# Minibinder design against an NTF2 domain-containing protein

The target was an NTF2 domain-containing protein from Pentapetalae.

Target sequence: MALQTAAPPTTPSAEMVGNAFVEQYYHILHQSPELVYRFYQESSVISRPDSNGVMTSVTTMKGINEKILSLNFKEFKAEIKTADAQKSHKEGVTVLVTGCLTGKDNLRRKFAQSFFLAPQDNGFFVLNDVFRYVEDREPLEPHPVNGVDDAVAVAVTSEPGKIIAKEM

Starting binder sequence: ERYFFRSKDGKYFFFLSYYDEKGVYYFLLLSSEGESNFIVAYPESLEEEVEKVFAKYEDDEEARKLYREVKRVLRRLRRR

Modelled complex:
């Protein structure tokens, strides 16, 4: 059966892979967070801040699943601001995402998340995943905060988390 | 346009999307053991790439049933 006459490149670029990954990852995180751990493998390592803001690392698929579910992404709305990807070592793809999470307090927290997509026989999996909240230079607004000075969101009013990919 | 498929036993999930600005599809086959097969494919190679991924599970009846449903959609997406 004849298809289109144009001959595309044989391998999609790292930019295509990274942007598509970001769209799919955050879509699943919003819609079905219980499936997100399936992007990873036993050797994968993820890092997340704990309740004190200290970065901790978790490995194994079971450990990763437990950590992701504990973060209650259903209660957060995520908006992706940027996504950048580069071809990296051994045909892997490094991906950097920036965006904002809005929690129950309707307070927006900026975040950055870095992924390394490692090749496998067919496609990619997430080998490394580092997420952290980032501070920006915005002036502090005079409002009644409860004294939180770190990455923990303070809820005022918000919908459960929704993820909107900005980069495609 | 997005497509979502799951096997009756819940062991397999297949996601397929068209990335219009780049003219490519991307798909993901997730198994219960966490094997992720995230693949970006041009339209003319989509059926072949999906077949390669499902070949790993050819001995699993539920995966074969899922693949059959996926193939029906791939045939509808094929353009003239």
């Amino acid at each position: 059966m004849a298809l289109q006459t144009a001959a595309p490149p044989t391998t999609p670029s790292a930019e295509m892979v990274g942007n598509a990954f970001v769209e799919q990852y955050y879509h699943i995180l919003h819609q079905s967070p219980e499936l997100v751990y399936r992007f990873y493998q036993e050797s994968s390592v993820i890092s997340r801040p704990d309740s004190n803001g200290v970065m901790t690392s978790v490995t194994t698929m079971k450990g990763i699943n437990e950590k992701i579910l504990s973060l209650n992404f259903k209660e957060f709305k995520a908006e992706i601001k940027t996504a950048d990807a580069q071809k990296s070592h051994k045909e892997g793809v490094t991906v950097l995402v920036t965006g904002c999470l809005t929690g129950k307090d309707n307070l927006r927290r900026k975040f950055a998340q870095s992924f390394f997509l490692a090749p496998q026989d067919n496609g990619f999996f997430v080998l490394n995943d580092v997420f952290r909240y980032v501070e920006d230079r915005e002036p502090l607004e005079p409002h009644p905060v409860n004294g939180v000075d770190d990455a923990v969101a303070v809820a005022v009013t918000s919908e459960p988390g929704k993820i909107i990919a900005k980069e495609m | 346009e997005r497509y979502f498929f799951r096997s009756k036993d819940g062991k397999y999930f297949f996601f397929l999307s068209y990335y219009d600005e780049k003219g490519v599809y991307y798909f993901l086959l997730l198994s219960s053991e966490g094997e992720s097969n995230f693949i970006v494919a041009y339209p003319e190679s989509l059926e072949e790439e999906v077949e390669k991924v499902f070949a790993k599970y050819e001995d699993d009846e539920e995966a074969r049933k899922l693949y059959r449903e996926v193939k029906r959609v791939l045939r509808r997406l094929r353009r003239r």

All structures and mutation effects described here were predicted by computation, and none was measured experimentally.

Design 1. F38V replaced a phenylalanine in binder strand 4 that lay against target Ala20, Phe21 and Gln24 and shared a backbone hydrogen bond with target Phe124. The design scored below the starting binder, which remained the reference. No reliable binding mode emerged for the mutant. Valine was probably too short to supply the ring's hydrophobic packing against the target helix.

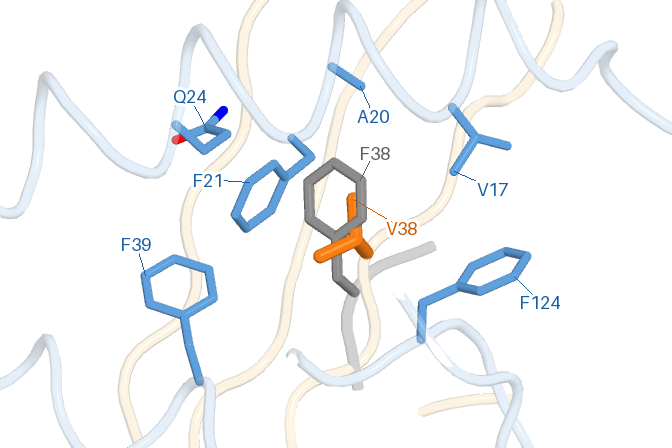
F38V with target Val17, Ala20, Phe21, Gln24, Phe39 and Phe124; in the close-ups, the old side chain is gray, the new one orange and the target residues blue. Here and below, any dashes link polar atoms that lie close in one sampled model; some don't hold up in repeat predictions, and the text doesn't count them.

Design 2. F15M changed a strand 2 residue that contacted target Gln24 and Ile28. The mutation was predicted to be beneficial, and this design became the reference. Met15 rested against target Gln24 and His27. Binder Arg6 gained a salt bridge to target Glu34, and binder Phe13 and Leu28 reached target Ile28 and Gln24, respectively, although binder Tyr19 left target Asn19. The flexible methionine may have let its neighbors settle closer than the rigid ring had allowed.

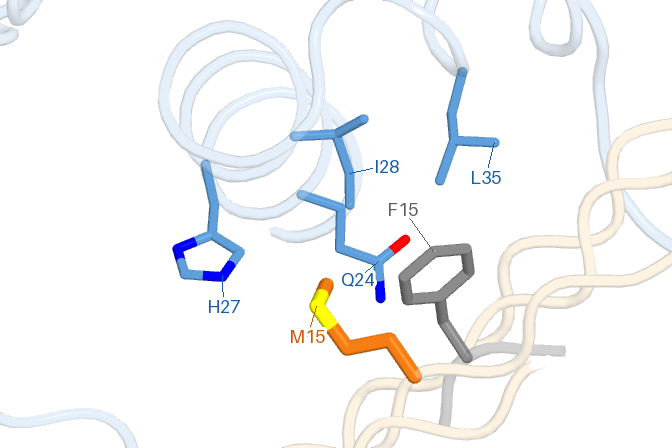
F15M with target Gln24, His27, Ile28 and Leu35.

Design 3. K22Y altered a loop lysine that had no persistent target contact in the reference. The result was a large predicted gain, and the mutation was carried forward. Tyr22 hydrogen-bonded to target Glu15 and lay against both Glu15 and Met16. Elsewhere, binder Asn37 exchanged its packing on target Asn122 for a hydrogen bond to that residue's backbone. Tyrosine likely suited this site because its ring could cover nonpolar surface while its hydroxyl could pair with a carboxylate.

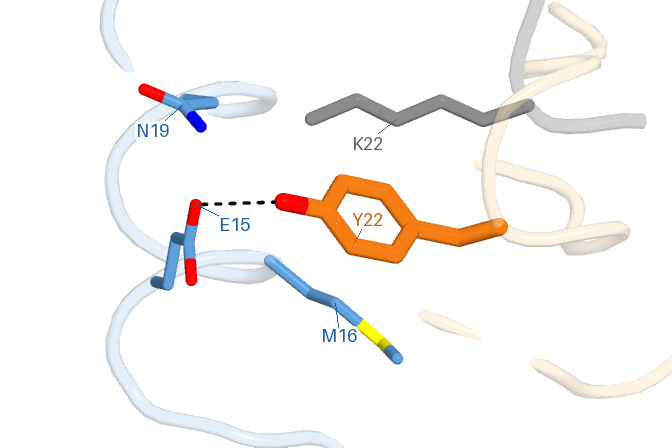
K22Y with target Glu15, Met16 and Asn19.

Design 4. Y12E replaced a strand 2 tyrosine that only grazed target Arg38. The calculation disfavored it, so it was dropped. Glu12 found no lasting partner, and the binder shifted on the target. Binder Ser17 and Tyr19 gained contacts with target Gln24 and Glu23, but binder Phe4, Arg6 and Gly10 lost theirs with target His27, Ser32 and Arg38. The shift also put binder Glu35 near the similarly charged target Asp121. Tyr12 may have helped position the binder's sheet despite making little direct contact.

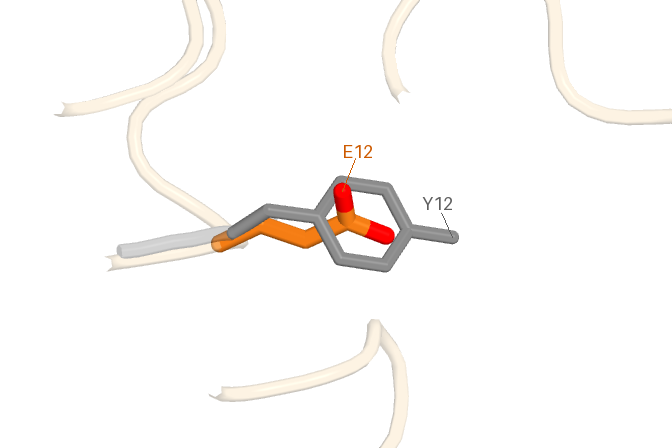
Y12E, with the old binder superposed on the new pose and no target residue near enough to be drawn.

Design 5. S32Q lengthened a binder loop residue that sat in marginal contact with target Tyr37 and Arg38. This design scored below the reference and was set aside. Gln32 brushed the same residues just as lightly. Binder Tyr19 picked up target Ala20, while binder Arg2 lost its hydrogen bond to target His27. The local contacts did not explain the outcome.

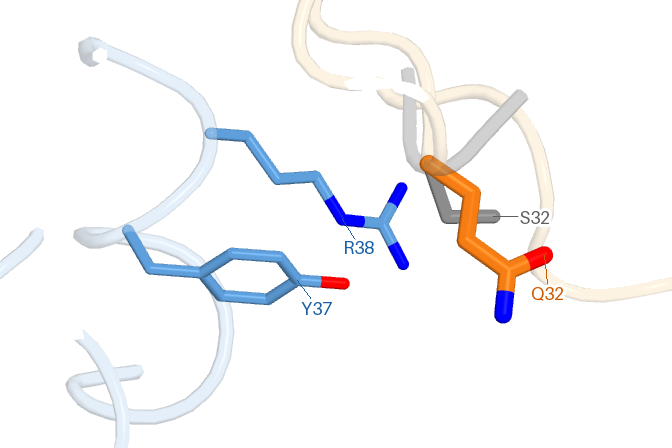
S32Q with target Tyr37 and Arg38.

Design 6. R6A removed a strand 1 side chain that hydrogen-bonded to target Ser32. The mutation was predicted to be strongly deleterious and was not kept. Ala6 had no stable contact with the target. The long, charged arginine was probably needed to reach the polar patch around target Ser32 and Glu34.

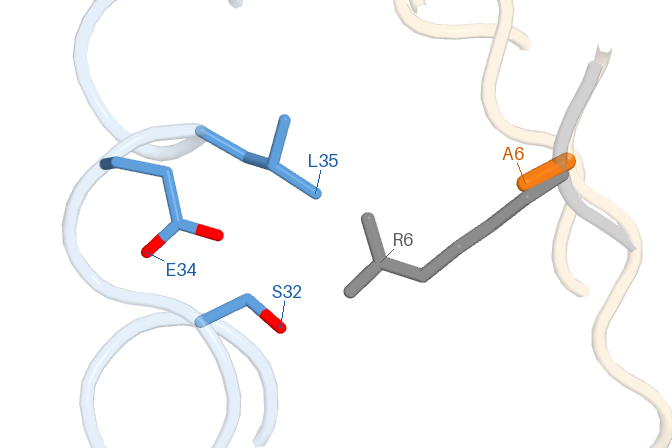
R6A with target Ser32, Glu34 and Leu35.

Design 7. R2F replaced the strand 1 arginine that formed a salt bridge with target Glu23 and a hydrogen bond with target His27. A large predicted loss followed, leaving the reference unchanged. Phe2 leaned on His27 but made neither polar interaction. Binder Tyr19 and Ser36 gained packing on target Glu23 and Phe39, whereas binder Leu30 lost contacts with target Arg38 and Phe39, and binder Asn37 lost its bond to target Asn122. Aromatic packing appeared to be a poor substitute for the charge pair and hydrogen bond.

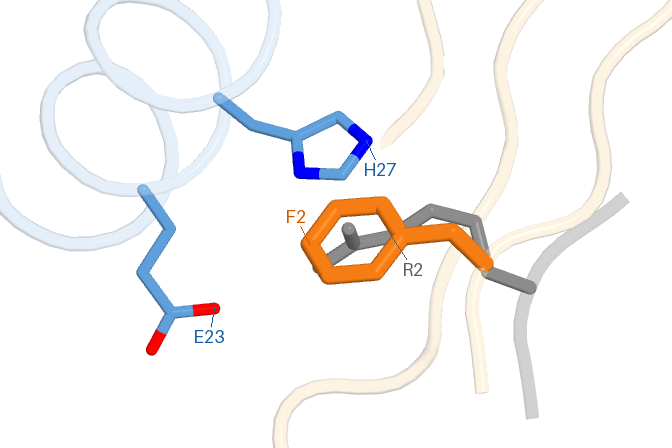
R2F with target Glu23 and His27.

Design 8. R2V put a small, branched side chain in place of the same arginine, the partner of target Glu23 and His27. The design scored far below the reference and was discarded. Val2 engaged neither residue. Together with R2F, this suggested that the position depended on arginine's charge and hydrogen bonding, which neither hydrophobic replacement could provide.

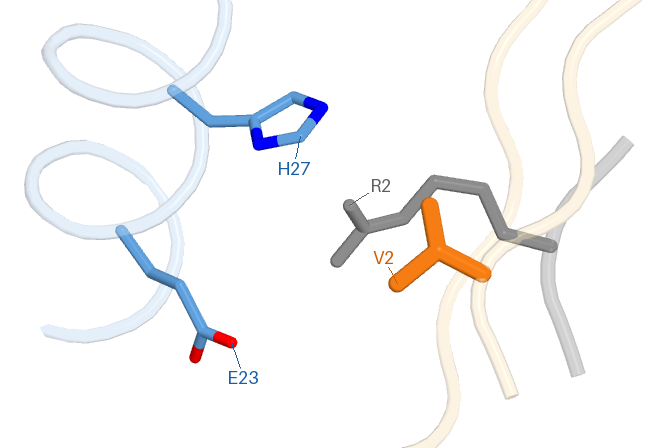
R2V with target Glu23 and His27.

Design 9. Y12W enlarged the strand 2 aromatic residue that lightly touched target Arg38. It was predicted to be deleterious and was not retained. Trp12 made the same faint contact, while binder Arg2 and Arg6 lost their hydrogen bonds to target His27 and Ser32, and binder Phe13 came away from target Ile28. Both glutamate and tryptophan thus disturbed nearby contacts, consistent with an indirect, structural role for tyrosine.

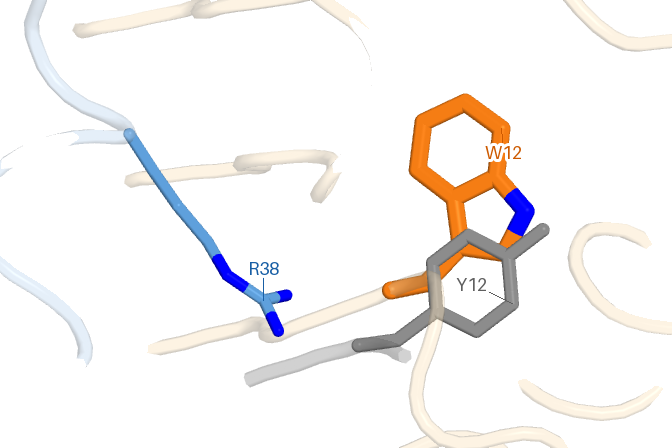
Y12W with target Arg38.

Design 10. K11S shortened a loop residue whose backbone hydrogen-bonded to target Arg38. The calculation favored the reference, so lysine stayed. Ser11 preserved the backbone bond. Binder Leu28, Ser32 and Ser36 gained contacts with target Ile28, Tyr37 and Phe39, respectively, and binder Asn37 lost its bond to target Asn122. These scattered changes offered no clear explanation for the predicted loss.

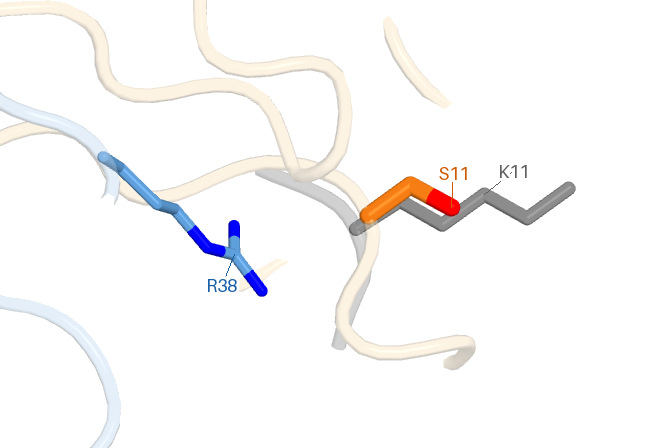
K11S with target Arg38.

Design 11. N37S changed the strand 4 residue that hydrogen-bonded to the backbone of target Asn122. The design scored above the reference and replaced it. Ser37 kept the hydrogen bond and also packed against Asn122. The shorter polar side chain may have allowed a closer fit to this target loop.

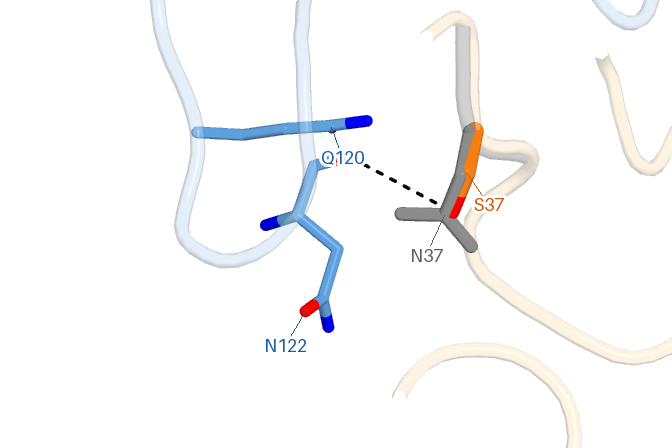
N37S with target Gln120 and Asn122.

Design 12. F38A removed the strand 4 ring that contacted target Ala20, Phe21 and Gln24, at the position paired with the backbone of target Phe124. The outcome was a predicted loss, and phenylalanine was retained. Ala38 kept the backbone hydrogen bond but none of the side-chain packing, and a new contact between binder Tyr42 and target Thr10 did not compensate. Like valine, alanine probably left the site underfilled.

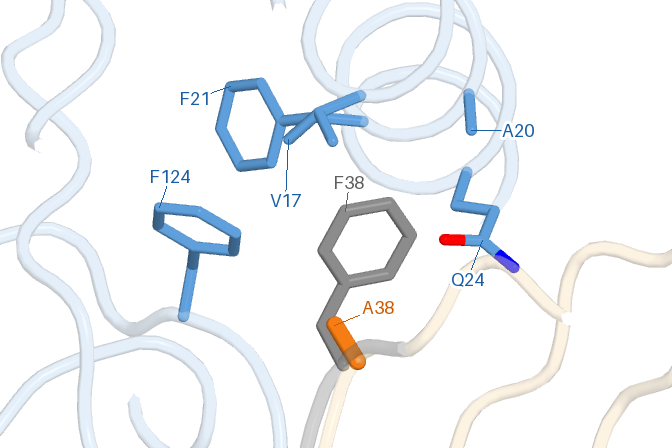
F38A with target Val17, Ala20, Phe21, Gln24 and Phe124.

Design 13. F38Y added a hydroxyl to the same ring, which sat against target Ala20, Phe21 and Gln24. It was strongly disfavored by the calculation and was dropped. Tyr38 kept the earlier contacts, added packing on target Phe124 and hydrogen-bonded to the backbone of target Val17 and Phe21. These extra contacts did not account for the result. One possibility was that crowding or burying the hydroxyl against the helix cost more than the bonds returned.

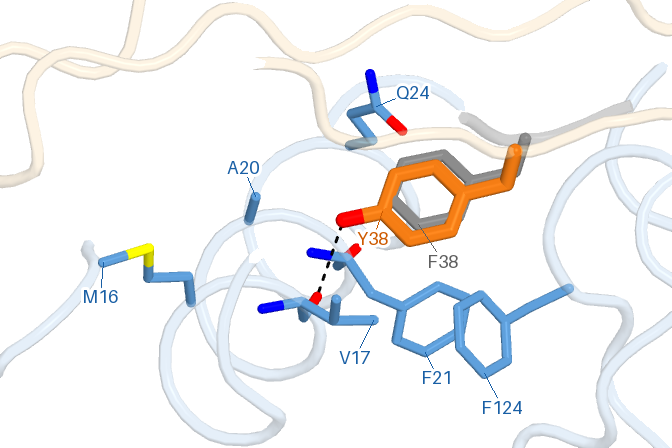
F38Y with target Met16, Val17, Ala20, Phe21, Gln24 and Phe124.

Design 14. Y26A truncated a strand 3 tyrosine that contacted target Ala20, Glu23 and Gln24 and hydrogen-bonded to Glu23. The calculation favored the mutation, making this design the reference. The backbone of Ala26 hydrogen-bonded to target Gln24. Binder Tyr19 left target Asn19, packed on target Glu23 and hydrogen-bonded to both Glu23 and Gln24. Binder Ser37 and Phe38 lost packing on target Asn122 and Gln24, respectively. Removing one ring seemed to make room for its neighbor to serve these polar residues better.

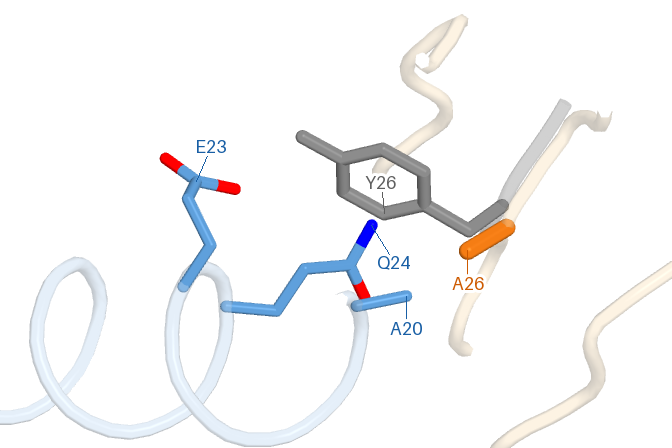
Y26A with target Ala20, Glu23 and Gln24.

Design 15. E69V replaced a glutamate in binder helix 2 that had no regular contact with the target. The mutation was predicted to be neutral and was not adopted. Val69 also stayed clear of the target, which probably explained the lack of effect.

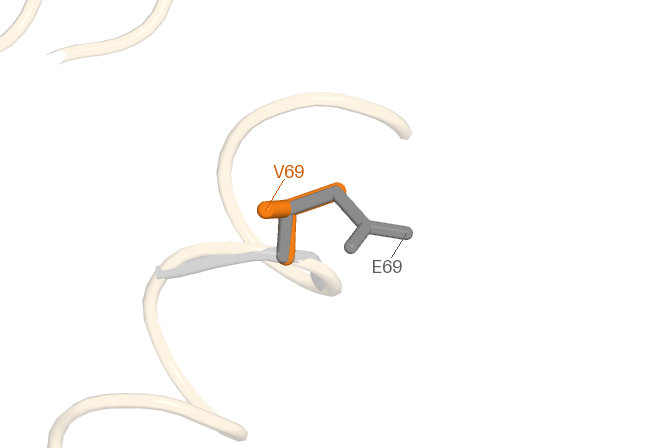
E69V, with the old binder superposed on the new pose and no target residue within drawing range.

The best binder overall was design 14, which combined F15M, K22Y, N37S and Y26A. It scored far above the starting binder, and its interface was predicted with confidence.

Final binder sequence: ERYFFRSKDGKYFFMLSYYDEYGVYAFLLLSSEGESSFIVAYPESLEEEVEKVFAKYEDDEEARKLYREVKRVLRRLRRR

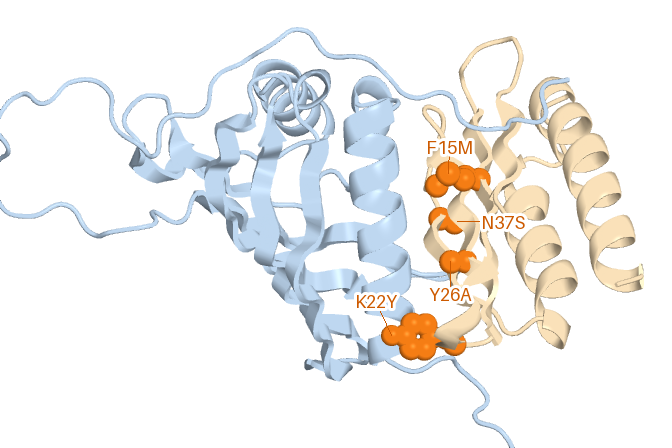
The whole final complex, with the target in pale blue, the binder in pale orange and the side chains that differ from the start as orange spheres.

For this target, the predictions favored a binder sheet that combined hydrophobic packing with well-placed polar groups. Binder position 38 did best as phenylalanine, resting on target Ala20 and Phe21 while its backbone paired with target Phe124. Binder Phe13, Leu28 and Leu30 covered target Ile28, Leu35 and Phe39, and a flexible methionine was preferred at position 15, beside target Gln24, His27 and Ile28. Arginine was favored at binder position 2, facing target Glu23 and His27, and at position 6, facing target Ser32 and Glu34.

The calculations also favored tyrosine at binder position 22, against target Glu15, Met16 and Asn19, and serine at position 37, beside target Asn122. Alanine was preferred at position 26, apparently leaving binder Tyr19 room to bond with target Glu23 and Gln24. The changes to avoid, according to the predictions, were nonpolar replacements for Arg2 or Arg6 and a smaller or hydroxylated side chain at binder position 38. Binder Lys11, Tyr12 and Ser32 were also preferred to the replacements tried, although their side chains made little direct contact with the target.